Client: Which surface of the target does my binder cover?
The target is bacterial ribosomal RNA large subunit methyltransferase H: MIKIQMICVGKLHYKELYETSRRFEKMISQFASLNITEVKESNKPFPRNLEEEAEEIIKNIKGDYIIVTDVNGEEMDSYSFAYVLKENIDIGRNISIIVGGHQGLSERVKNLSSTRVSFSKMTFGHNVFRIMLLEQIYRAFSIINKTSYNK
My starting minibinder is: MSIFEQIREEASELLDEAEELLEELDDDDDDDDDMDDAKEFLEEVREFARRYQNAGPENIPFDADSVLFQLRIFASIVRAIARKYQ

Predicted starting complex, target first:
Amino acid sequence: MIKIQMICVGKLHYKELYETSRRFEKMISQFASLNITEVKESNKPFPRNLEEEAEEIIKNIKGDYIIVTDVNGEEMDSYSFAYVLKENIDIGRNISIIVGGHQGLSERVKNLSSTRVSFSKMTFGHNVFRIMLLEQIYRAFSIINKTSYNK
Amino acid sequence: MSIFEQIREEASELLDEAEELLEELDDDDDDDDDMDDAKEFLEEVREFARRYQNAGPENIPFDADSVLFQLRIFASIVRAIARKYQ
């Protein structure tokens, strides 16, 4: 079973969001082993905060294929994203998906990426974006396995 | 009804619900940390809903079904917050 790691800067603090995240993790578990790793959001001023966060992100990367979420990345629909996941599944390559905090990600982290992905041209808040990403991951597996969810 | 019409309707409904609930919570002097976390989420949902009030193919070029499902997820959470504080 393919391993997918989400590395997120910051935490989901609100319980209903955490429960929603857990429901998606369960639904995704039928297709992949999903792990969510939360690294602490730095309180230092920009750009030192991003450098500190980068150190923690890099220490936690376990995947061989690294996806960075970035509004300036390649804009992908669910089919394009599913294709990226499927290529890695077919060759047994584990994936780390990196989600930045309020001020994004350092260039150091972005330069580690195998691909940079945008799901929207606009930035969203941390809580909303994490749920959006989980939905996109589940939708991608629906496409890969040809289930009815994406229809 | 087209999927874009559904998105516009559900985004406007979600926006109204989030704004109303934020106004009610802002009038409360309760310093509950759980309420502060809920307000943060509601502010983010308000921004999400605002972006899709005038949705059409030109501003949702890819994943209209995903947007609609996400609106429904967020609406469910907003209504759970409302039940707790109203």

Consultant: Its second and third helices cover a largely hydrophobic patch, including target L17, F24, F124, V128, I131 and M132, with polar N127, E135 and Q136 alongside. All structures and outcomes here are computed, not measured in an assay.

Client: Does binding survive three binder swaps: E to R at position 44, F to H at 74 and K to D at 84?

Consultant: No, it is predicted to weaken sharply. Binder E44 hydrogen-bonds to target N127 and the backbone of N127 and V128; R44 only grazes target T123 and G125. Binder H74 trades target V128 and I131 for F124, and the pose shifts. Position 84 has no steady contact either way.

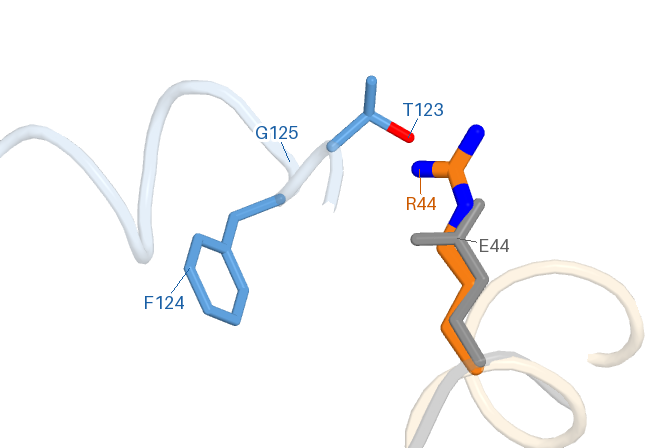
E to R at 44 near target T123, F124 and G125, with the old binder laid onto the new pose (old side chain gray, new orange, target blue). Only one of the repeated predictions is pictured each time, with dashes for its possible hydrogen bonds; the text counts only contacts that most of the models share.

Client: Verdict on I to S at position 77?

Consultant: Strongly detrimental in the prediction, with no reliable pose. Binder I77 rests against target T20, and small, polar serine probably cannot replace that hydrophobic contact.

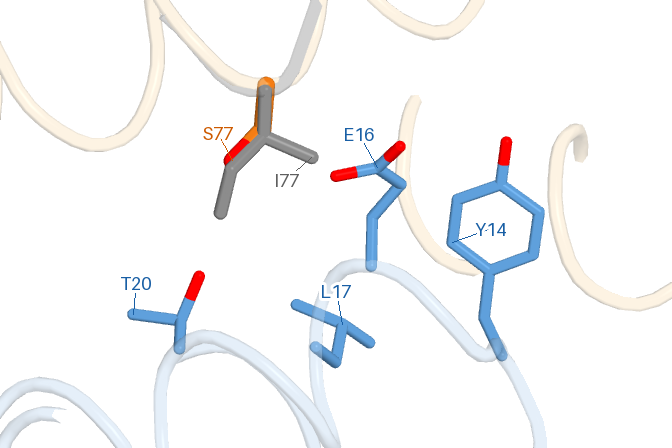
I to S at 77, overlaid on the earlier pose near target L17 and T20.

Client: Does F to W at position 62 favour or disfavour binding?

Consultant: Neither, as modelled. The larger ring in this binder loop keeps target D77 and adds M76 and F119, but small losses elsewhere may offset that. The starting design remains the running best.

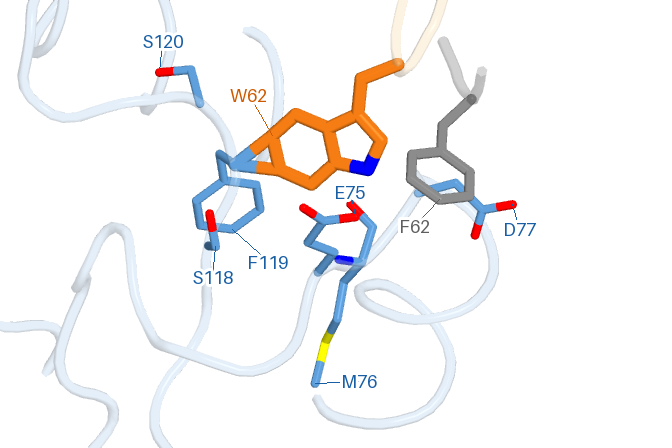
F to W at 62 beside target M76, D77 and F119.

Client: Should F to G at position 62, D to E at 65 and I to A at 81 go into affinity maturation?

Consultant: Yes; together they are predicted to boost binding, and this becomes the running best. Binder G62 gives up target D77, position 65 still brushes target R139, and A81 retreats from target Y14, which binder F41 now contacts. These contacts don't explain the gain, and no single swap can take credit.

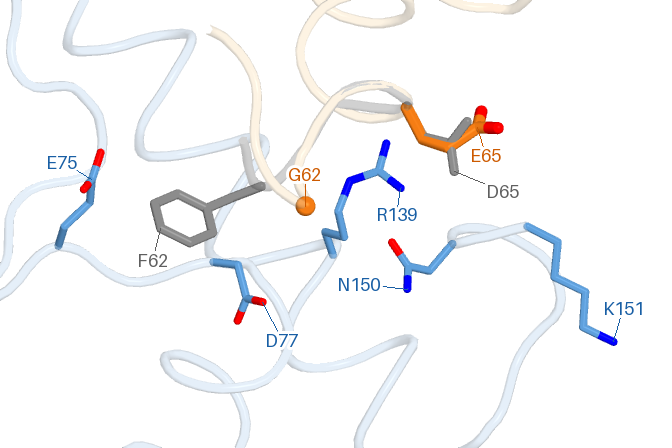
F to G at 62 and D to E at 65, near target D77 and R139.

Client: With E to S at position 44, Y to F at 52 and S to E at 66, can the variant out-bind the running best?

Consultant: No, it is predicted to fall far short. Binder S44 touches target V128 without glutamate's hydrogen bonds, and F52 loses target F124. Binder E66 trades hydrogen bonds with target E135 and Q136 for one with S78, possibly repelled by E135.

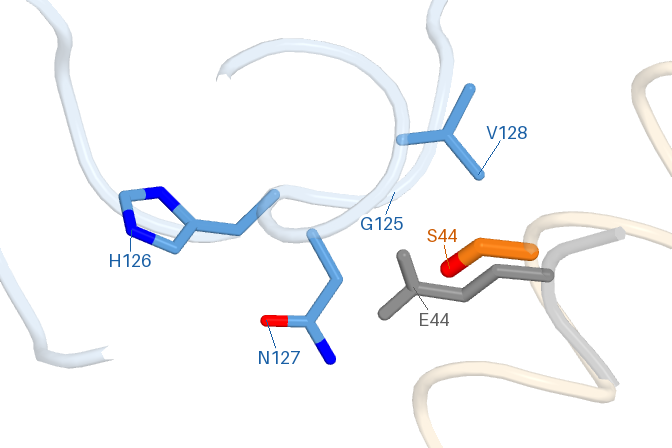
E to S at 44 beside target N127 and V128.

Client: Does binding stay intact with Q to D at position 70, I to K at 73 and I to R at 77?

Consultant: No, predicted binding drops steeply, and the pose is uncertain. Binder Q70 contacts target M132 and hydrogen-bonds to E135, while the isoleucines cover target F24 and T20. An acid beside E135 and charges in hydrophobic contacts are all plausible causes.

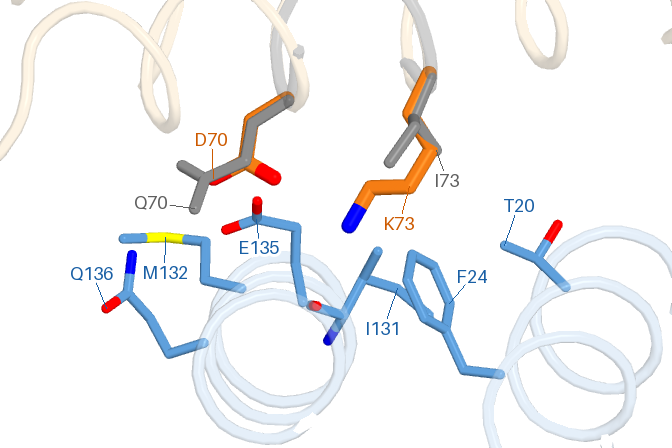
Q to D at 70 and I to K at 73, overlaid on the earlier pose near target F24 and E135.

Client: Your verdict on E to Q at position 65, S to A at 66 and F to R at 74?

Consultant: Very detrimental, as computed; no dependable pose emerges. Binder position 65 is peripheral, but A66 lacks the hydroxyl for target E135 and Q136, and R74 brings charge where a ring meets target V128 and I131. Either could be costly.

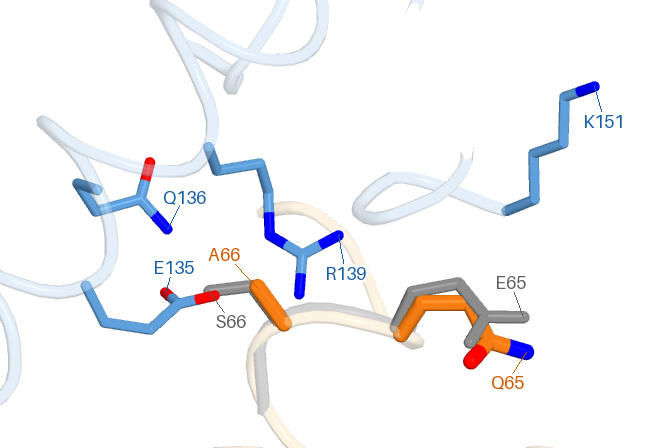
S to A at 66 and E to Q at 65, overlaid on the earlier pose near target E135, Q136 and R139.

Client: Comment on D to A at position 37, E to D at 65 and F to L at 69.

Consultant: They neither favour nor disfavour predicted binding, so the running best stands. Binder A37 still meets target H13 and Y14, suggesting its charge is dispensable. Binder D65 still skims target R139, and L69 keeps target E135 while losing F24.

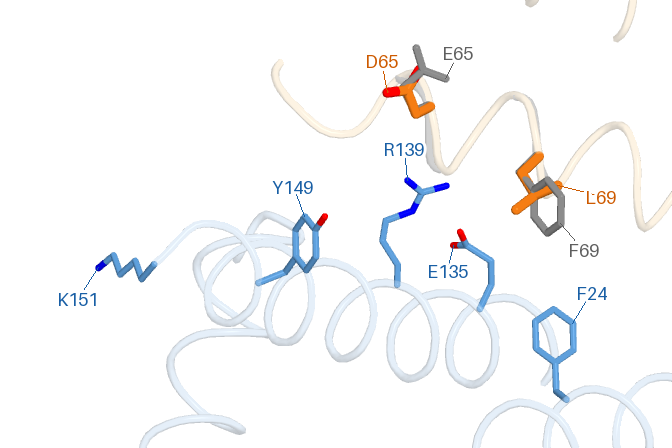
F to L at 69 and E to D at 65, near target F24, E135 and R139.

Client: Should we adopt E to Q at position 44, F to N at 48 and A to Y at 81?

Consultant: No; they are predicted to undermine binding severely. Binder Q44 loses the hydrogen bonds despite resembling glutamate in shape, hinting that charge matters. Binder N48 keeps target F124 but loses V128 and M132. Binder Y81 reaches target Y14, and the pose shifts.

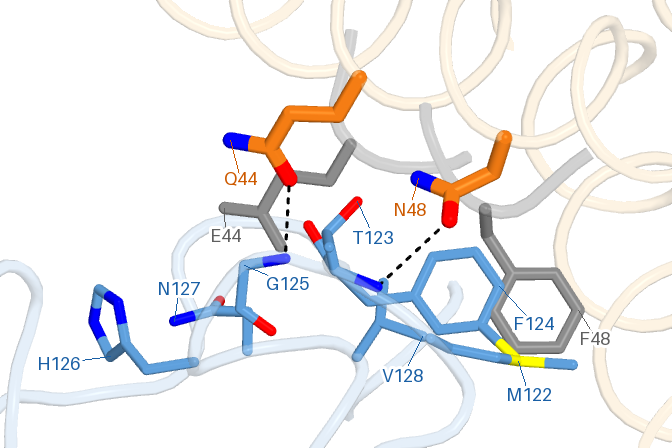
E to Q at 44 and F to N at 48, near target F124, G125 and V128.

Client: Can F to K at position 41, F to W at 48 and F to K at 74 beat the running best?

Consultant: No, the variant is predicted to trail badly and cannot be placed with confidence. Binder F41 covers target Y14 and L17, while F48 and F74 flank target V128. Burying lysines is probably costly; the tryptophan cannot be judged separately.

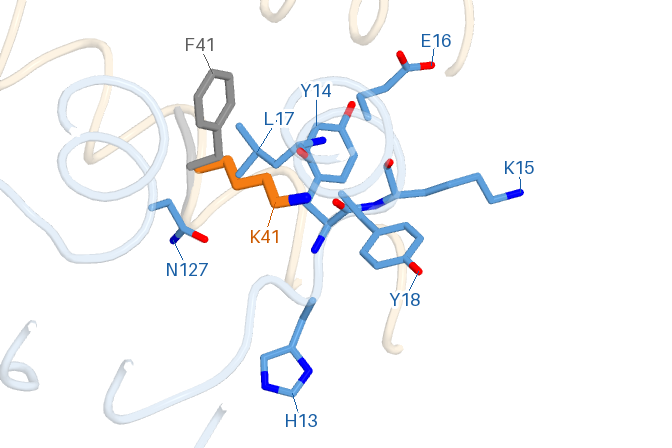
F to K at 41, overlaid on the earlier pose near target Y14 and L17.

Client: Does binding survive F to Y at position 69?

Consultant: Yes, intact in the model, though no better, so we keep phenylalanine. Binder Y69 retains target E135 and exchanges F24 for Y149. The site seems to have room for a hydroxyl.

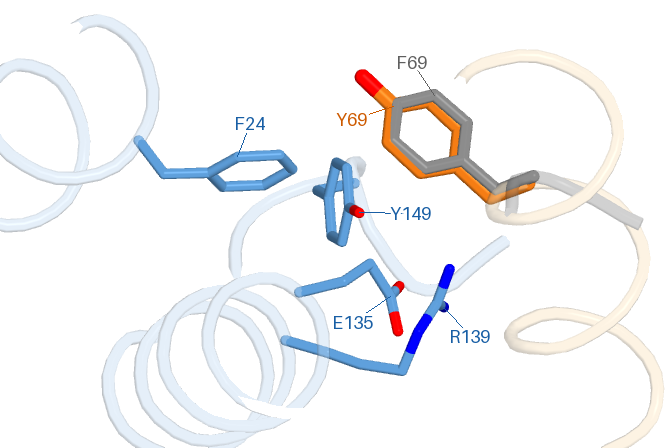
F to Y at 69 among target F24, E135 and Y149.

Client: Verdict on E to Y at position 44?

Consultant: Heavily detrimental to predicted binding. The pose changes, with binder Y44 against target V128 and M132 and hydrogen-bonded to E135. This swap isolates binder E44, whose carboxylate likely caps the backbone NH groups at the start of the target helix bearing N127 and V128. Arginine, serine and glutamine also lack that negative charge.

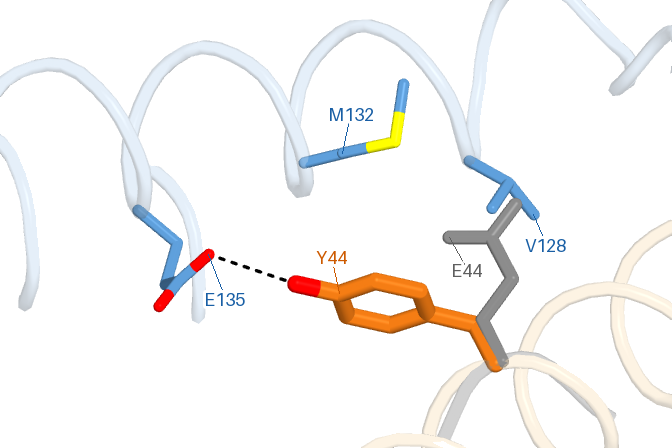
E to Y at 44 near target V128, M132 and E135, with the old binder laid onto the new pose.

Client: Does R to Y at position 51 help or hinder binding?

Consultant: It favours predicted binding and joins the running best. Binder Y51 keeps arginine's contacts with target M122 and F124 but loses its hydrogen bond to the target T123 backbone. An aromatic ring plausibly suits those hydrophobic neighbours better than a flexible, charged chain.

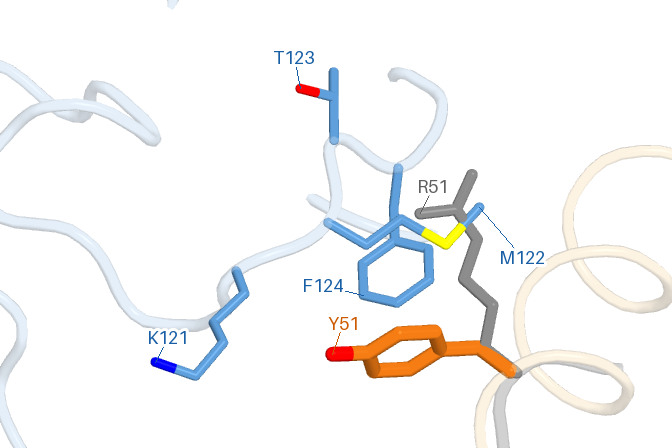
R to Y at 51 beside target M122 and F124.

Client: Should I to L at position 77 go into maturation?

Consultant: Optional; predicted binding seems unaffected, and we keep isoleucine. Binder L77 touches target E16 instead of T20, and binder I73 gains target I131. Considering serine's result, hydrophobic bulk seems to matter more than exact shape.

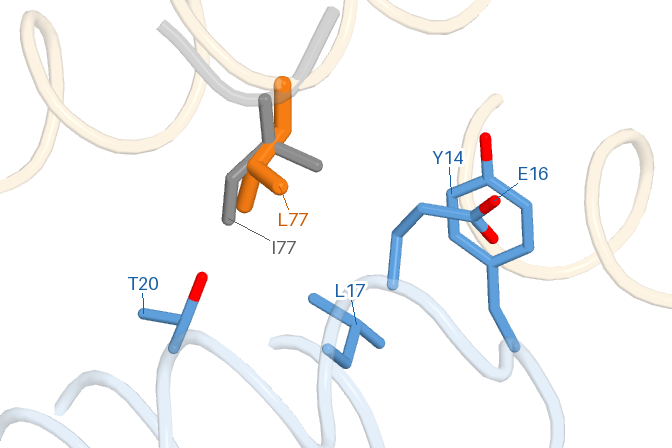
I to L at 77 near target E16 and T20.

Client: Can E to D at position 58 out-bind the running best?

Consultant: No, the prediction is a tie, so glutamate stays. Either acid in this binder loop only grazes target K121, which probably makes length unimportant.

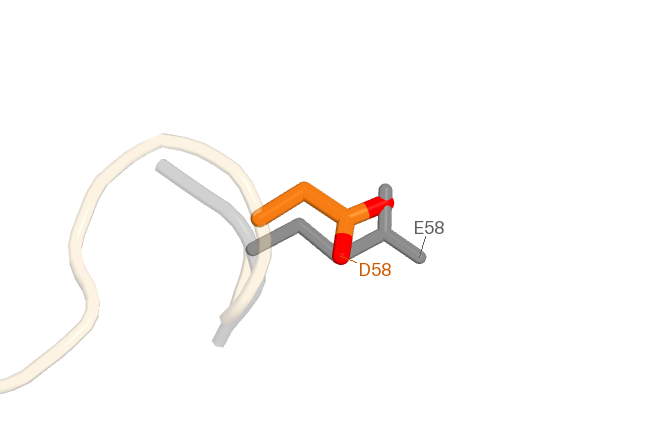
E to D at 58, with no target residue close enough to draw.

Client: Does binding survive E to A at position 40, Y to I at 51 and S to V at 66?

Consultant: No, it weakens in the prediction. Binder A40 loses a faint contact with target N127, and I51 retains target M122 and F124. Binder V66 cannot hydrogen-bond to target E135 and Q136, and binder D63 loses target D77 and S78. That polar network may be the cost, though no swap is isolated.

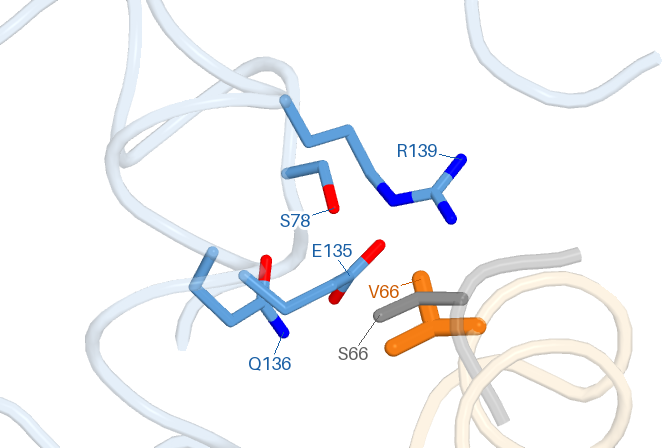
S to V at 66 near target S78, E135, Q136 and R139.

Client: Which design comes out best overall?

Consultant: The one carrying F to G at 62, D to E at 65, I to A at 81 and R to Y at 51. Its modelled interface is confident, and its predicted binding exceeds the start's.
Its sequence is: MSIFEQIREEASELLDEAEELLEELDDDDDDDDDMDDAKEFLEEVREFARYYQNAGPENIPGDAESVLFQLRIFASIVRAAARKYQ

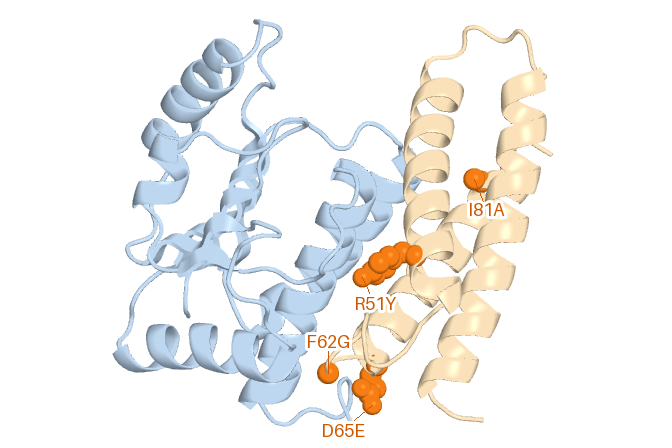
The final complex, target pale blue and binder pale orange, with side chains that differ from the start as orange spheres.

Client: What does this target want from a binder?

Consultant: The predictions favour glutamate at binder 44 for the target backbone at N127 and V128, tyrosine at 51 against target M122 and F124, and isoleucine or leucine at 77 near target T20 and E16.

With less certainty, since these change only in groups, they favour binder F41, F48, I73 and F74 over the hydrophobic patch, and binder S66 and Q70 hydrogen-bonding to target E135. Binder positions 37, 58, 62, 65 and 69 look tolerant of the swaps tried. Avoid removing the acid at 44, putting charged or small polar side chains into the hydrophobic contacts, or losing the hydroxyl at 66.